Mutations in a minibinder against a bacterial PIN domain-containing protein

The target is a bacterial PIN domain-containing protein: MRVLLDTNILLWALIAPERLAPDIRAVLENPATEVLFSAASLWEIAIKAGLGRADFAVKPAEILAAALDSGFVELPVHAAAALRVMTLPPHHRDPFDRLLIAQAMSEPAVLYTADTQLGVYSELVRMV

The starting minibinder is: QLTIEELKIKLDQMTKGLEILFNKYEASGKKDKEVEEAFFRAEGEFLPFFLEAQKQAAEEAANQ

Predicted complex (target, then binder):
Amino acid sequence: MRVLLDTNILLWALIAPERLAPDIRAVLENPATEVLFSAASLWEIAIKAGLGRADFAVKPAEILAAALDSGFVELPVHAAAALRVMTLPPHHRDPFDRLLIAQAMSEPAVLYTADTQLGVYSELVRMV
Amino acid sequence: QLTIEELKIKLDQMTKGLEILFNKYEASGKKDKEVEEAFFRAEGEFLPFFLEAQKQAAEEAANQ
Repeated sequence: MRVLLDTNILLWALIAPERLAPDIRAVLENPATEVLFSAASLWEIAIKAGLGRADFAVKPAEILAAALDSGFVELPVHAAAALRVMTLPPHHRDPFDRLLIAQAMSEPAVLYTADTQLGVYSELVRMV
Repeated sequence: QLTIEELKIKLDQMTKGLEILFNKYEASGKKDKEVEEAFFRAEGEFLPFFLEAQKQAAEEAANQ
């Protein structure tokens, strides 16, 4: 099973795992689950942290190191996924979330998110 | 040639521009086709810029 984490779920998994439901945390800890995170999430973190848009100072390098130490796999943004973004209906404003949806569809992988607005895009979006 | 820091600033500006266009589109009841087209045009500028920024960051990391 391949799971792509949105930026918030990635951060919760690494630095606030108590915010995840126990069954979701168990899926992420299962060695049979391939847990993916996107380079787009690292850029989103870097941009928002550098501009003071987050409640805590989170360094992208520390998140990357923690993700790799947890056995998570980095997924770069490929041109094919970027082109797929432009086919998505305009249901949501955040370009990073739209990229994550396109990546999930292109792998394919199940996208874990807490944002209820993303479910309209695909059956691959899982509310967690 | 932009530095990684300048790329982050530009990406943030593009993200904010996309949010403004989407908010106008949403306020129209998702019926303003000119704003919808402007949103997709701006996204079409954002995406290749992001890919180039990612490529530049990867190249800089590989040269360390």

All structures here, and the effects on binding judged from them, are computed rather than measured.

With L11Y/E43V/L47S/L51R, the binder is predicted to rank far below the starting design. Originally, binder Leu11 rests against target Trp43 and Ile47, and binder Glu43 forms a salt bridge with target Arg98. Binder Leu47 and Leu51 together cover the target's Val77, Ala79, Ala82, Val85, Met86 and Leu99. Serine and arginine should suit that nonpolar surface poorly, and valine cannot replace the salt bridge, but the variant has no reliable pose and no single mutation can be blamed. The starting design remains the parent sequence, the best so far and the basis for the next variant.

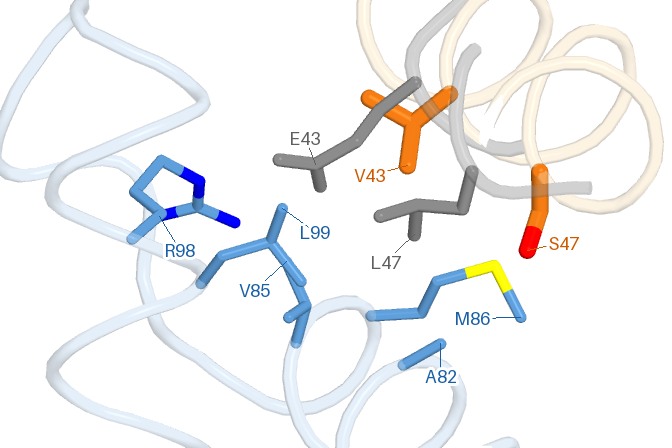
L47S and E43V overlaid on the parent's pose near target Val85, Met86 and Arg98, with old side chains in gray, new ones in orange and target residues in blue. Dashes in these pictures mark polar contacts in a single prediction; only those that persist from model to model count as bonds in the text.

For L11R/E36V, the prediction is that binding is sharply down. Binder Glu36 only grazes target Pro90, so suspicion falls mainly on position 11, where a charged arginine replaces the leucine lying against target Trp43 and Ile47. That is an inference, since both change together and the complex becomes uncertain. Neither mutation is kept.

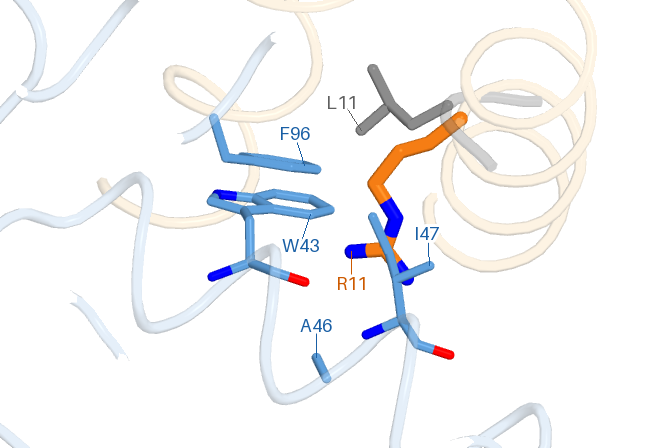
L11R overlaid on the parent's pose, with target Trp43, Ala46, Ile47 and Phe96.

What Y25I/E43R does, basically, is greatly reduce predicted binding. In the parent sequence, binder Tyr25 lies against target Pro90, while binder Glu43 touches target Val85 and pairs with target Arg98. The variant cannot be placed with confidence, but in the old arrangement it would set arginine against arginine and take a ring away from the proline. Either could contribute, and the pair is dropped.

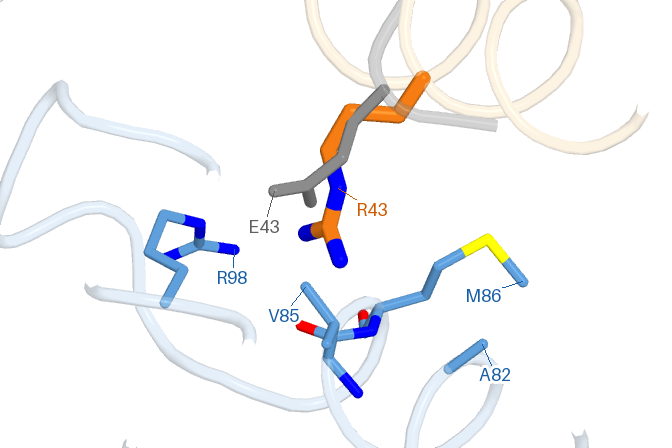
E43R overlaid on the parent's pose, with target Ala82, Val85, Met86 and Arg98.

Provided N23D is present, the binder's hold on the target is expected to tighten. Asn23, on the binder's first helix, only brushes Arg93 in a target loop. Aspartate is nearly the same shape but negatively charged, and it forms a salt bridge with that arginine. Binder Glu19, a helical turn away, gains a salt bridge to the same residue. The improvement probably comes from this pairing of charges, and N23D enters the parent sequence.

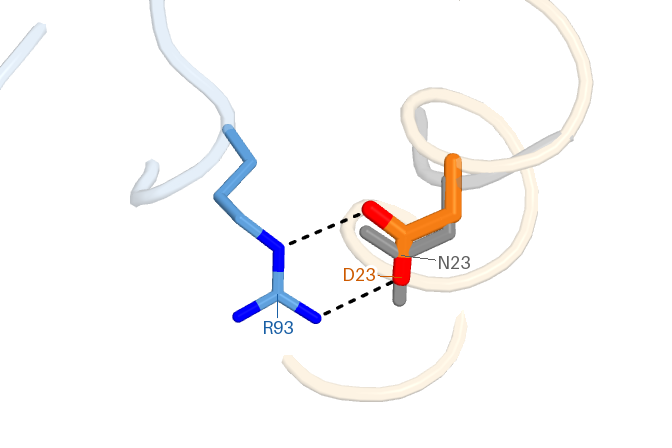
N23D beside target Arg93.

The modelled interaction between the target and the L11F/D23E/K30D/L51Q variant suffers badly. No dependable pose emerges. Glutamate preserves the charge of binder Asp23 but alters its reach toward target Arg93, phenylalanine adds bulk beside target Trp43, and glutamine brings a polar group to target Val77, Ala79 and Ala82. Lys30, in the binder's loop, has only marginal contact to lose. These effects cannot be separated, and the parent sequence stays.

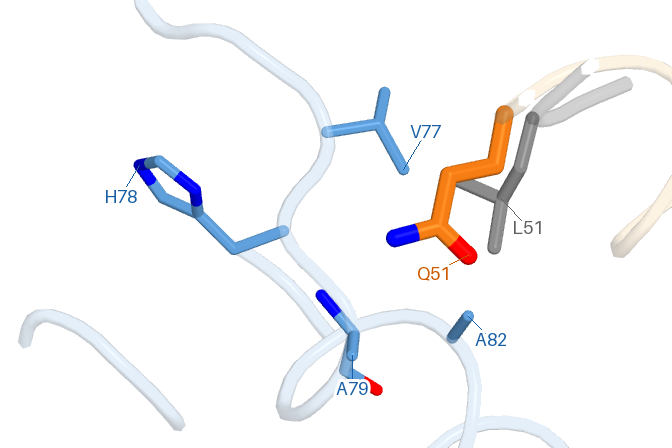
L51Q with target Val77, His78, Ala79 and Ala82.

K8Y/D23Y/L47E/Q54L in the binder greatly weakens predicted binding to the target. The set replaces binder Lys8 beside target Trp43, removes the aspartate paired with target Arg93, and puts a charge at the nonpolar site of binder Leu47. Binder Gln54 also hydrogen bonds to the backbone of target Val77, which a leucine side chain cannot do. Any of these might explain why the variant finds no settled position, and it is discarded.

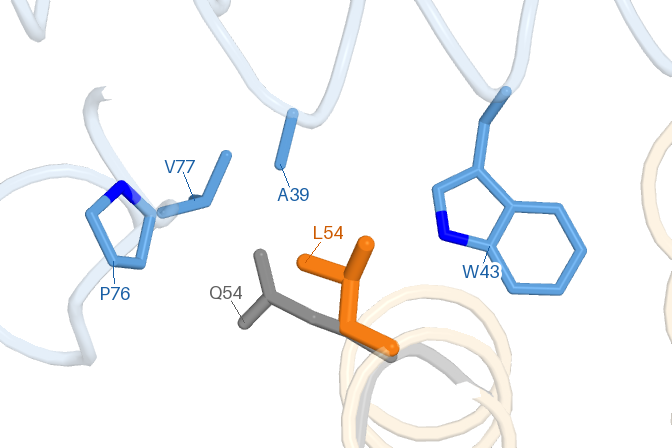
Q54L overlaid on the parent's pose, with target Ala39, Trp43, Pro76 and Val77.

With F39Y/F50M, the binder is predicted to rank far below the parent sequence. Binder Tyr39 keeps the contact with target Arg98 and adds a hydrogen bond to it. However, where binder Phe50 spans target Ala40, Trp43, Val77, Phe96 and Leu99, methionine reaches only Trp43 and Phe96. Binder Lys8, Leu47 and Leu51 also lose some of their packing. A less well filled hydrophobic pocket plausibly outweighs the new hydrogen bond, and neither mutation is carried forward.

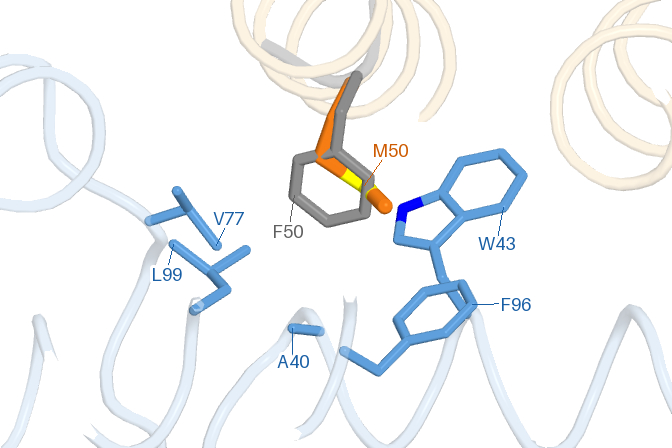
F50M among target Ala40, Trp43, Val77, Phe96 and Leu99.

The call for K30Y is that predicted binding is about flat. From the binder's loop, Lys30 just skims target Pro90 and His91, and tyrosine makes no lasting contact at all. The position seems to contribute little with either side chain, so the parent sequence keeps its lysine.

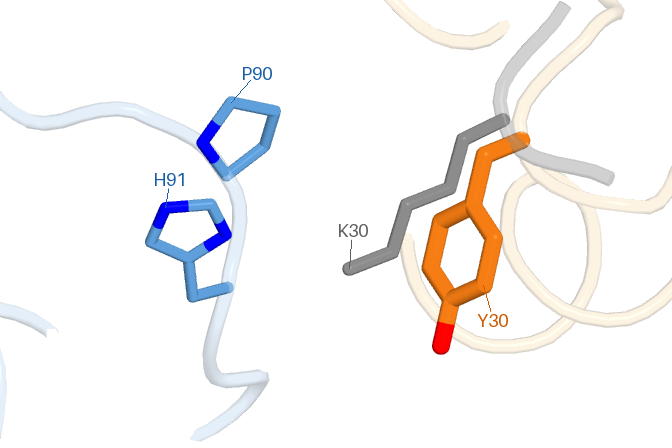
K30Y with target Pro90 and His91.

What F22T does is cut predicted binding severely. Binder Phe22 lies along the target loop formed by Pro90, His91, His92 and Arg93, and with threonine there the complex is no longer well defined. Because this is a single mutation, the loss belongs to position 22. Threonine is probably too small to cover the loop, and it is also less favorable in a helix. Phenylalanine stays.

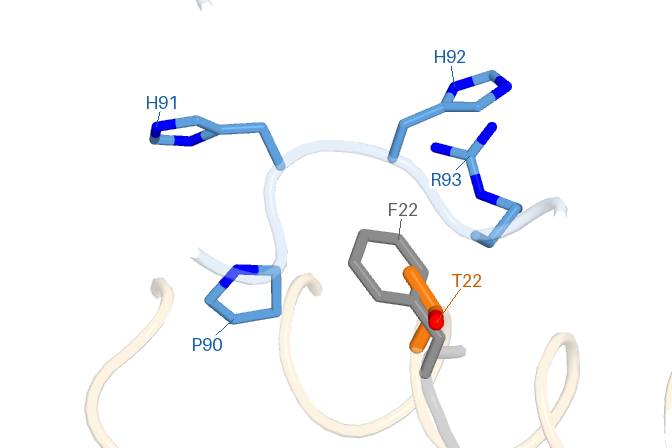
F22T with target Pro90, His91, His92 and Arg93.

When L7Y/D12W/F22Y/F39E is present, the binder's hold is expected to loosen greatly. Larger rings replace binder Leu7, next to target Trp43, and binder Asp12, next to target Ile47 and Leu51. Binder Phe22 gains a hydroxyl by the target loop, and binder Phe39 gives up the ring that lies against target Arg98. Crowding and lost packing are both plausible, but there is no trustworthy pose to decide between them. The parent sequence is unchanged.

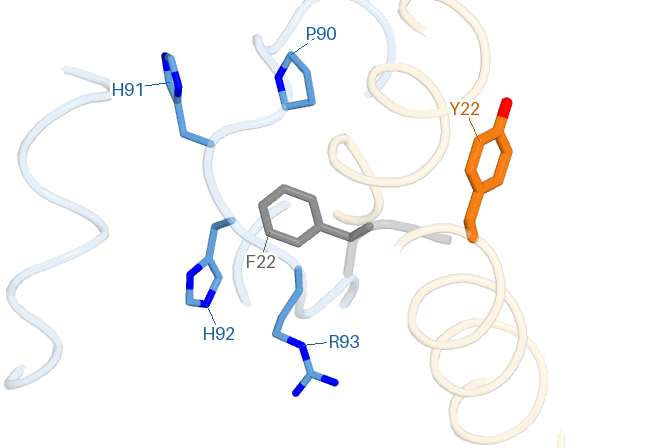
F22Y overlaid on the parent's pose, with target Pro90, His91, His92 and Arg93.

The modelled interaction between the target and the L18I/F40Y variant benefits. Isoleucine at binder position 18 touches target Pro95, as leucine does. At binder position 40, the phenylalanine's contacts with target Met86 and Pro90 give way to a hydrogen bond from tyrosine to the backbone of target Leu88. The gain could reflect that bond, a better fit against Pro95, or both. The two mutations join N23D in the parent sequence.

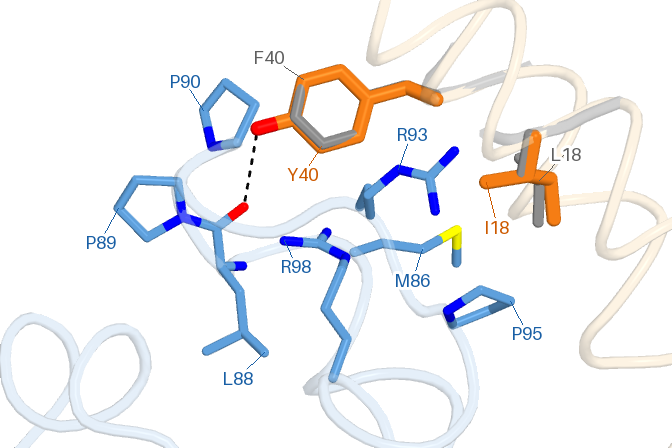
F40Y and L18I with target residues including Met86, Leu88, Pro90 and Pro95.

L11G in the binder weakens predicted binding to the target. Leucine meets target Trp43 and Ile47, whereas glycine hardly reaches Ile47. Binder Lys8 also loses its contact with Trp43, although binder Thr15 picks up target Phe96. Glycine probably leaves a gap and makes the first helix more flexible, so Leu11 is retained.

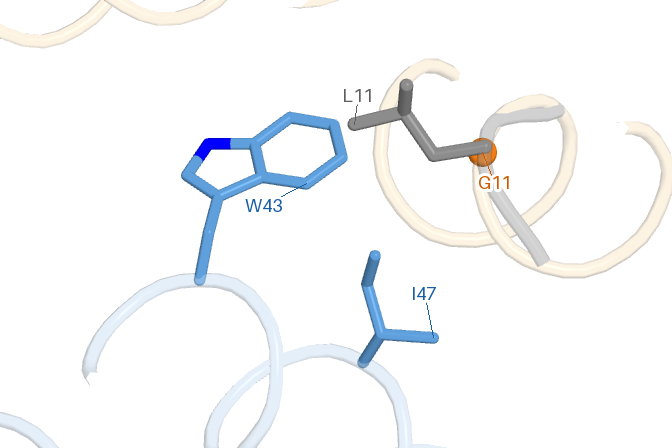
L11G with target Trp43 and Ile47.

With K8E/E19D/F39R/F46I, the binder is predicted to fall far below the parent sequence. Its placement is uncertain, so only the old contacts offer clues. Binder Lys8 lies across target Trp43, Ala46 and Ile47, an unpromising site for a carboxylate. The other mutations shorten an acid paired with target Arg93, bring a positive charge to target Arg98, and remove the binder's Phe46 ring from target Pro95 and Phe96. None is tested alone, and none is kept.

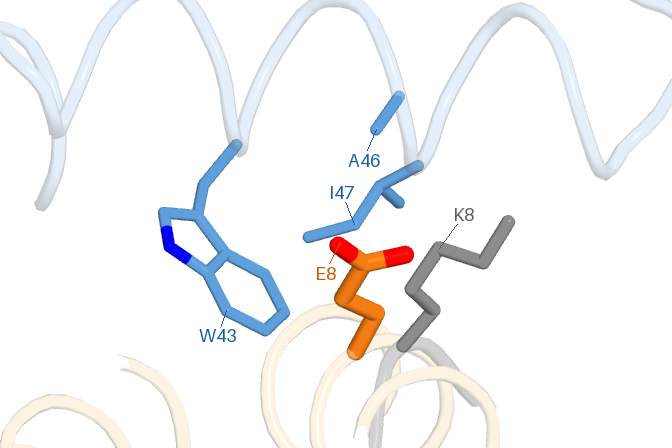
K8E overlaid on the parent's pose, with target Trp43, Ala46 and Ile47.

For D23N/F39V, the call is that computed binding is steeply down. Binder Asn23 offers target Arg93 a hydrogen bond in place of a salt bridge, and binder Glu19 loses its bridge too. Binder Phe39 touches target Pro90 and Arg98, but valine keeps neither contact, although binder Tyr40 now reaches Pro90. Undoing N23D probably explains part of the drop, and the missing ring may add to it. The parent sequence stands.

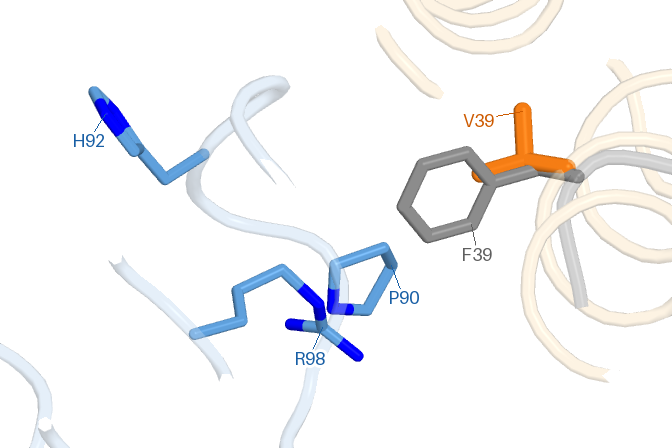
F39V with target Pro90, His92 and Arg98.

What K8I/T15S/Y40F/E52S does, basically, is boost predicted binding. Binder Ile8 meets target Trp43, Ala46 and Ile47 just as lysine does, but without bringing a charge to that nonpolar patch. Binder Ser15 keeps the contact with target Pro95, and binder position 52 has no steady contact before or after. Binder Phe40 gives up the hydrogen bond to target Leu88 and returns to target Met86 and Pro90, so that bond appears dispensable. Some packing is lost at binder Leu11, Glu36 and Leu51. Ile8 is a chemically attractive explanation, but the contacts do not settle it, and all four mutations enter the parent sequence together.

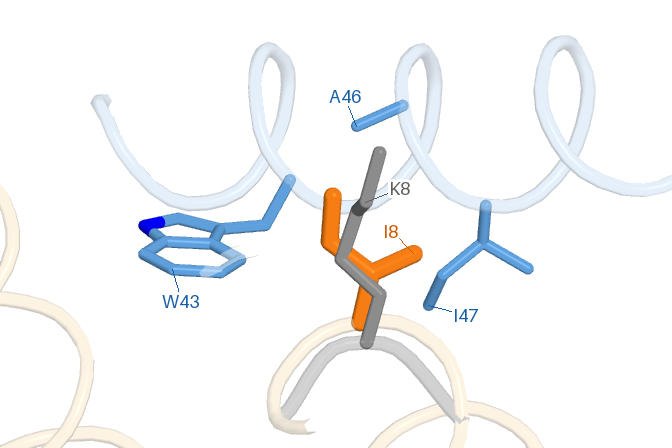
K8I with target Trp43, Ala46 and Ile47.

Provided L11M/F22W/D23P/F46L is present, the binder's hold is expected to loosen drastically. Proline removes the salt bridge from binder Asp23 to target Arg93 and probably distorts the first helix, just where a larger tryptophan must fit against the target loop. The binder side chains facing target Trp43, Pro95 and Phe96 change as well. Without a credible pose the cause remains open, and the variant is set aside.

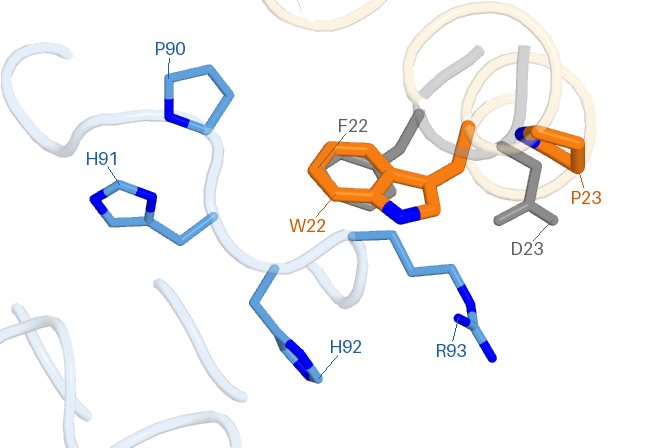
F22W and D23P with target Pro90, His91, His92 and Arg93.

The modelled interaction between the target and the Q1S/I8L/D23N/F50L variant suffers heavily. Binder position 1 makes no lasting contact either way, and binder Leu8 keeps the same partners as isoleucine. Binder Asn23, however, loses the salt bridge to target Arg93. Binder Leu50 retains target Trp43 but lets go of target Ala40, Val77 and Leu99, while binder Leu7 and Leu47 lose target Trp43 and Met86, respectively. Positions 23 and 50 are the likeliest causes, in line with earlier variants, and the parent sequence is kept.

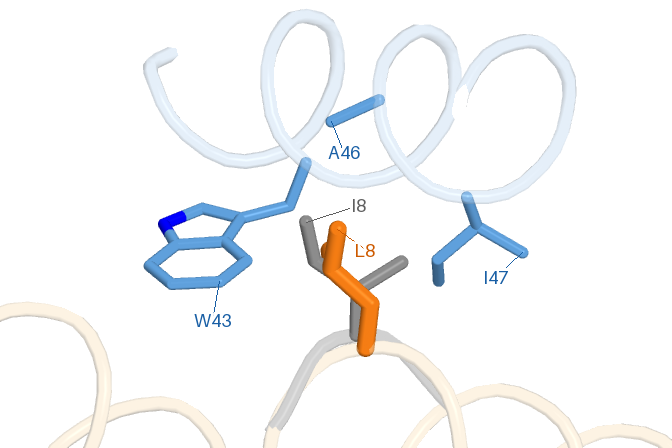
I8L with target Trp43, Ala46 and Ile47.

The best design overall carries K8I/T15S/L18I/N23D/E52S, with position 40 back at its original phenylalanine. It is predicted to bind far better than the starting design, and its interface is modelled with confidence.

Its sequence is: QLTIEELIIKLDQMSKGIEILFDKYEASGKKDKEVEEAFFRAEGEFLPFFLSAQKQAAEEAANQ

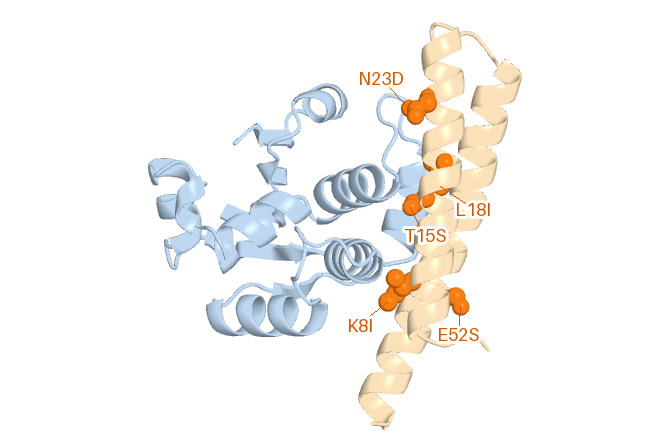
The whole final complex, with the target in pale blue, the binder in pale orange and the side chains that differ from the start as orange spheres.

Against this target, the predictions favor a broad nonpolar face on two helices, with acids placed to meet the target's arginines. Around target Trp43 and Ile47, that means aliphatic side chains such as binder Leu7, Ile8 and Leu11. On the binder's second helix, Phe50 fills the site between target Ala40, Trp43, Val77 and Leu99, with Phe46, Leu47 and Leu51 extending the cover and Gln54 hydrogen bonding to the target backbone. The target loop from Pro90 to Arg93 is best met by aromatic rings, most clearly binder Phe22, accompanied by Tyr25, Phe39 and Phe40. Binder Asp23 and Glu19 pair with target Arg93, and binder Glu43 pairs with target Arg98.

The evidence is most direct for binder Leu11, Phe22 and Asp23, each isolated by a single mutation, so the predictions argue against stripping the side chain from position 11, shrinking the ring at 22 or neutralizing the acid at 23. Less directly, the combined variants argue against replacing the binder's rings at 39, 46 and 50 with nonaromatic side chains, putting polar or charged groups at 11, 47 and 51, and setting a positive charge opposite target Arg98.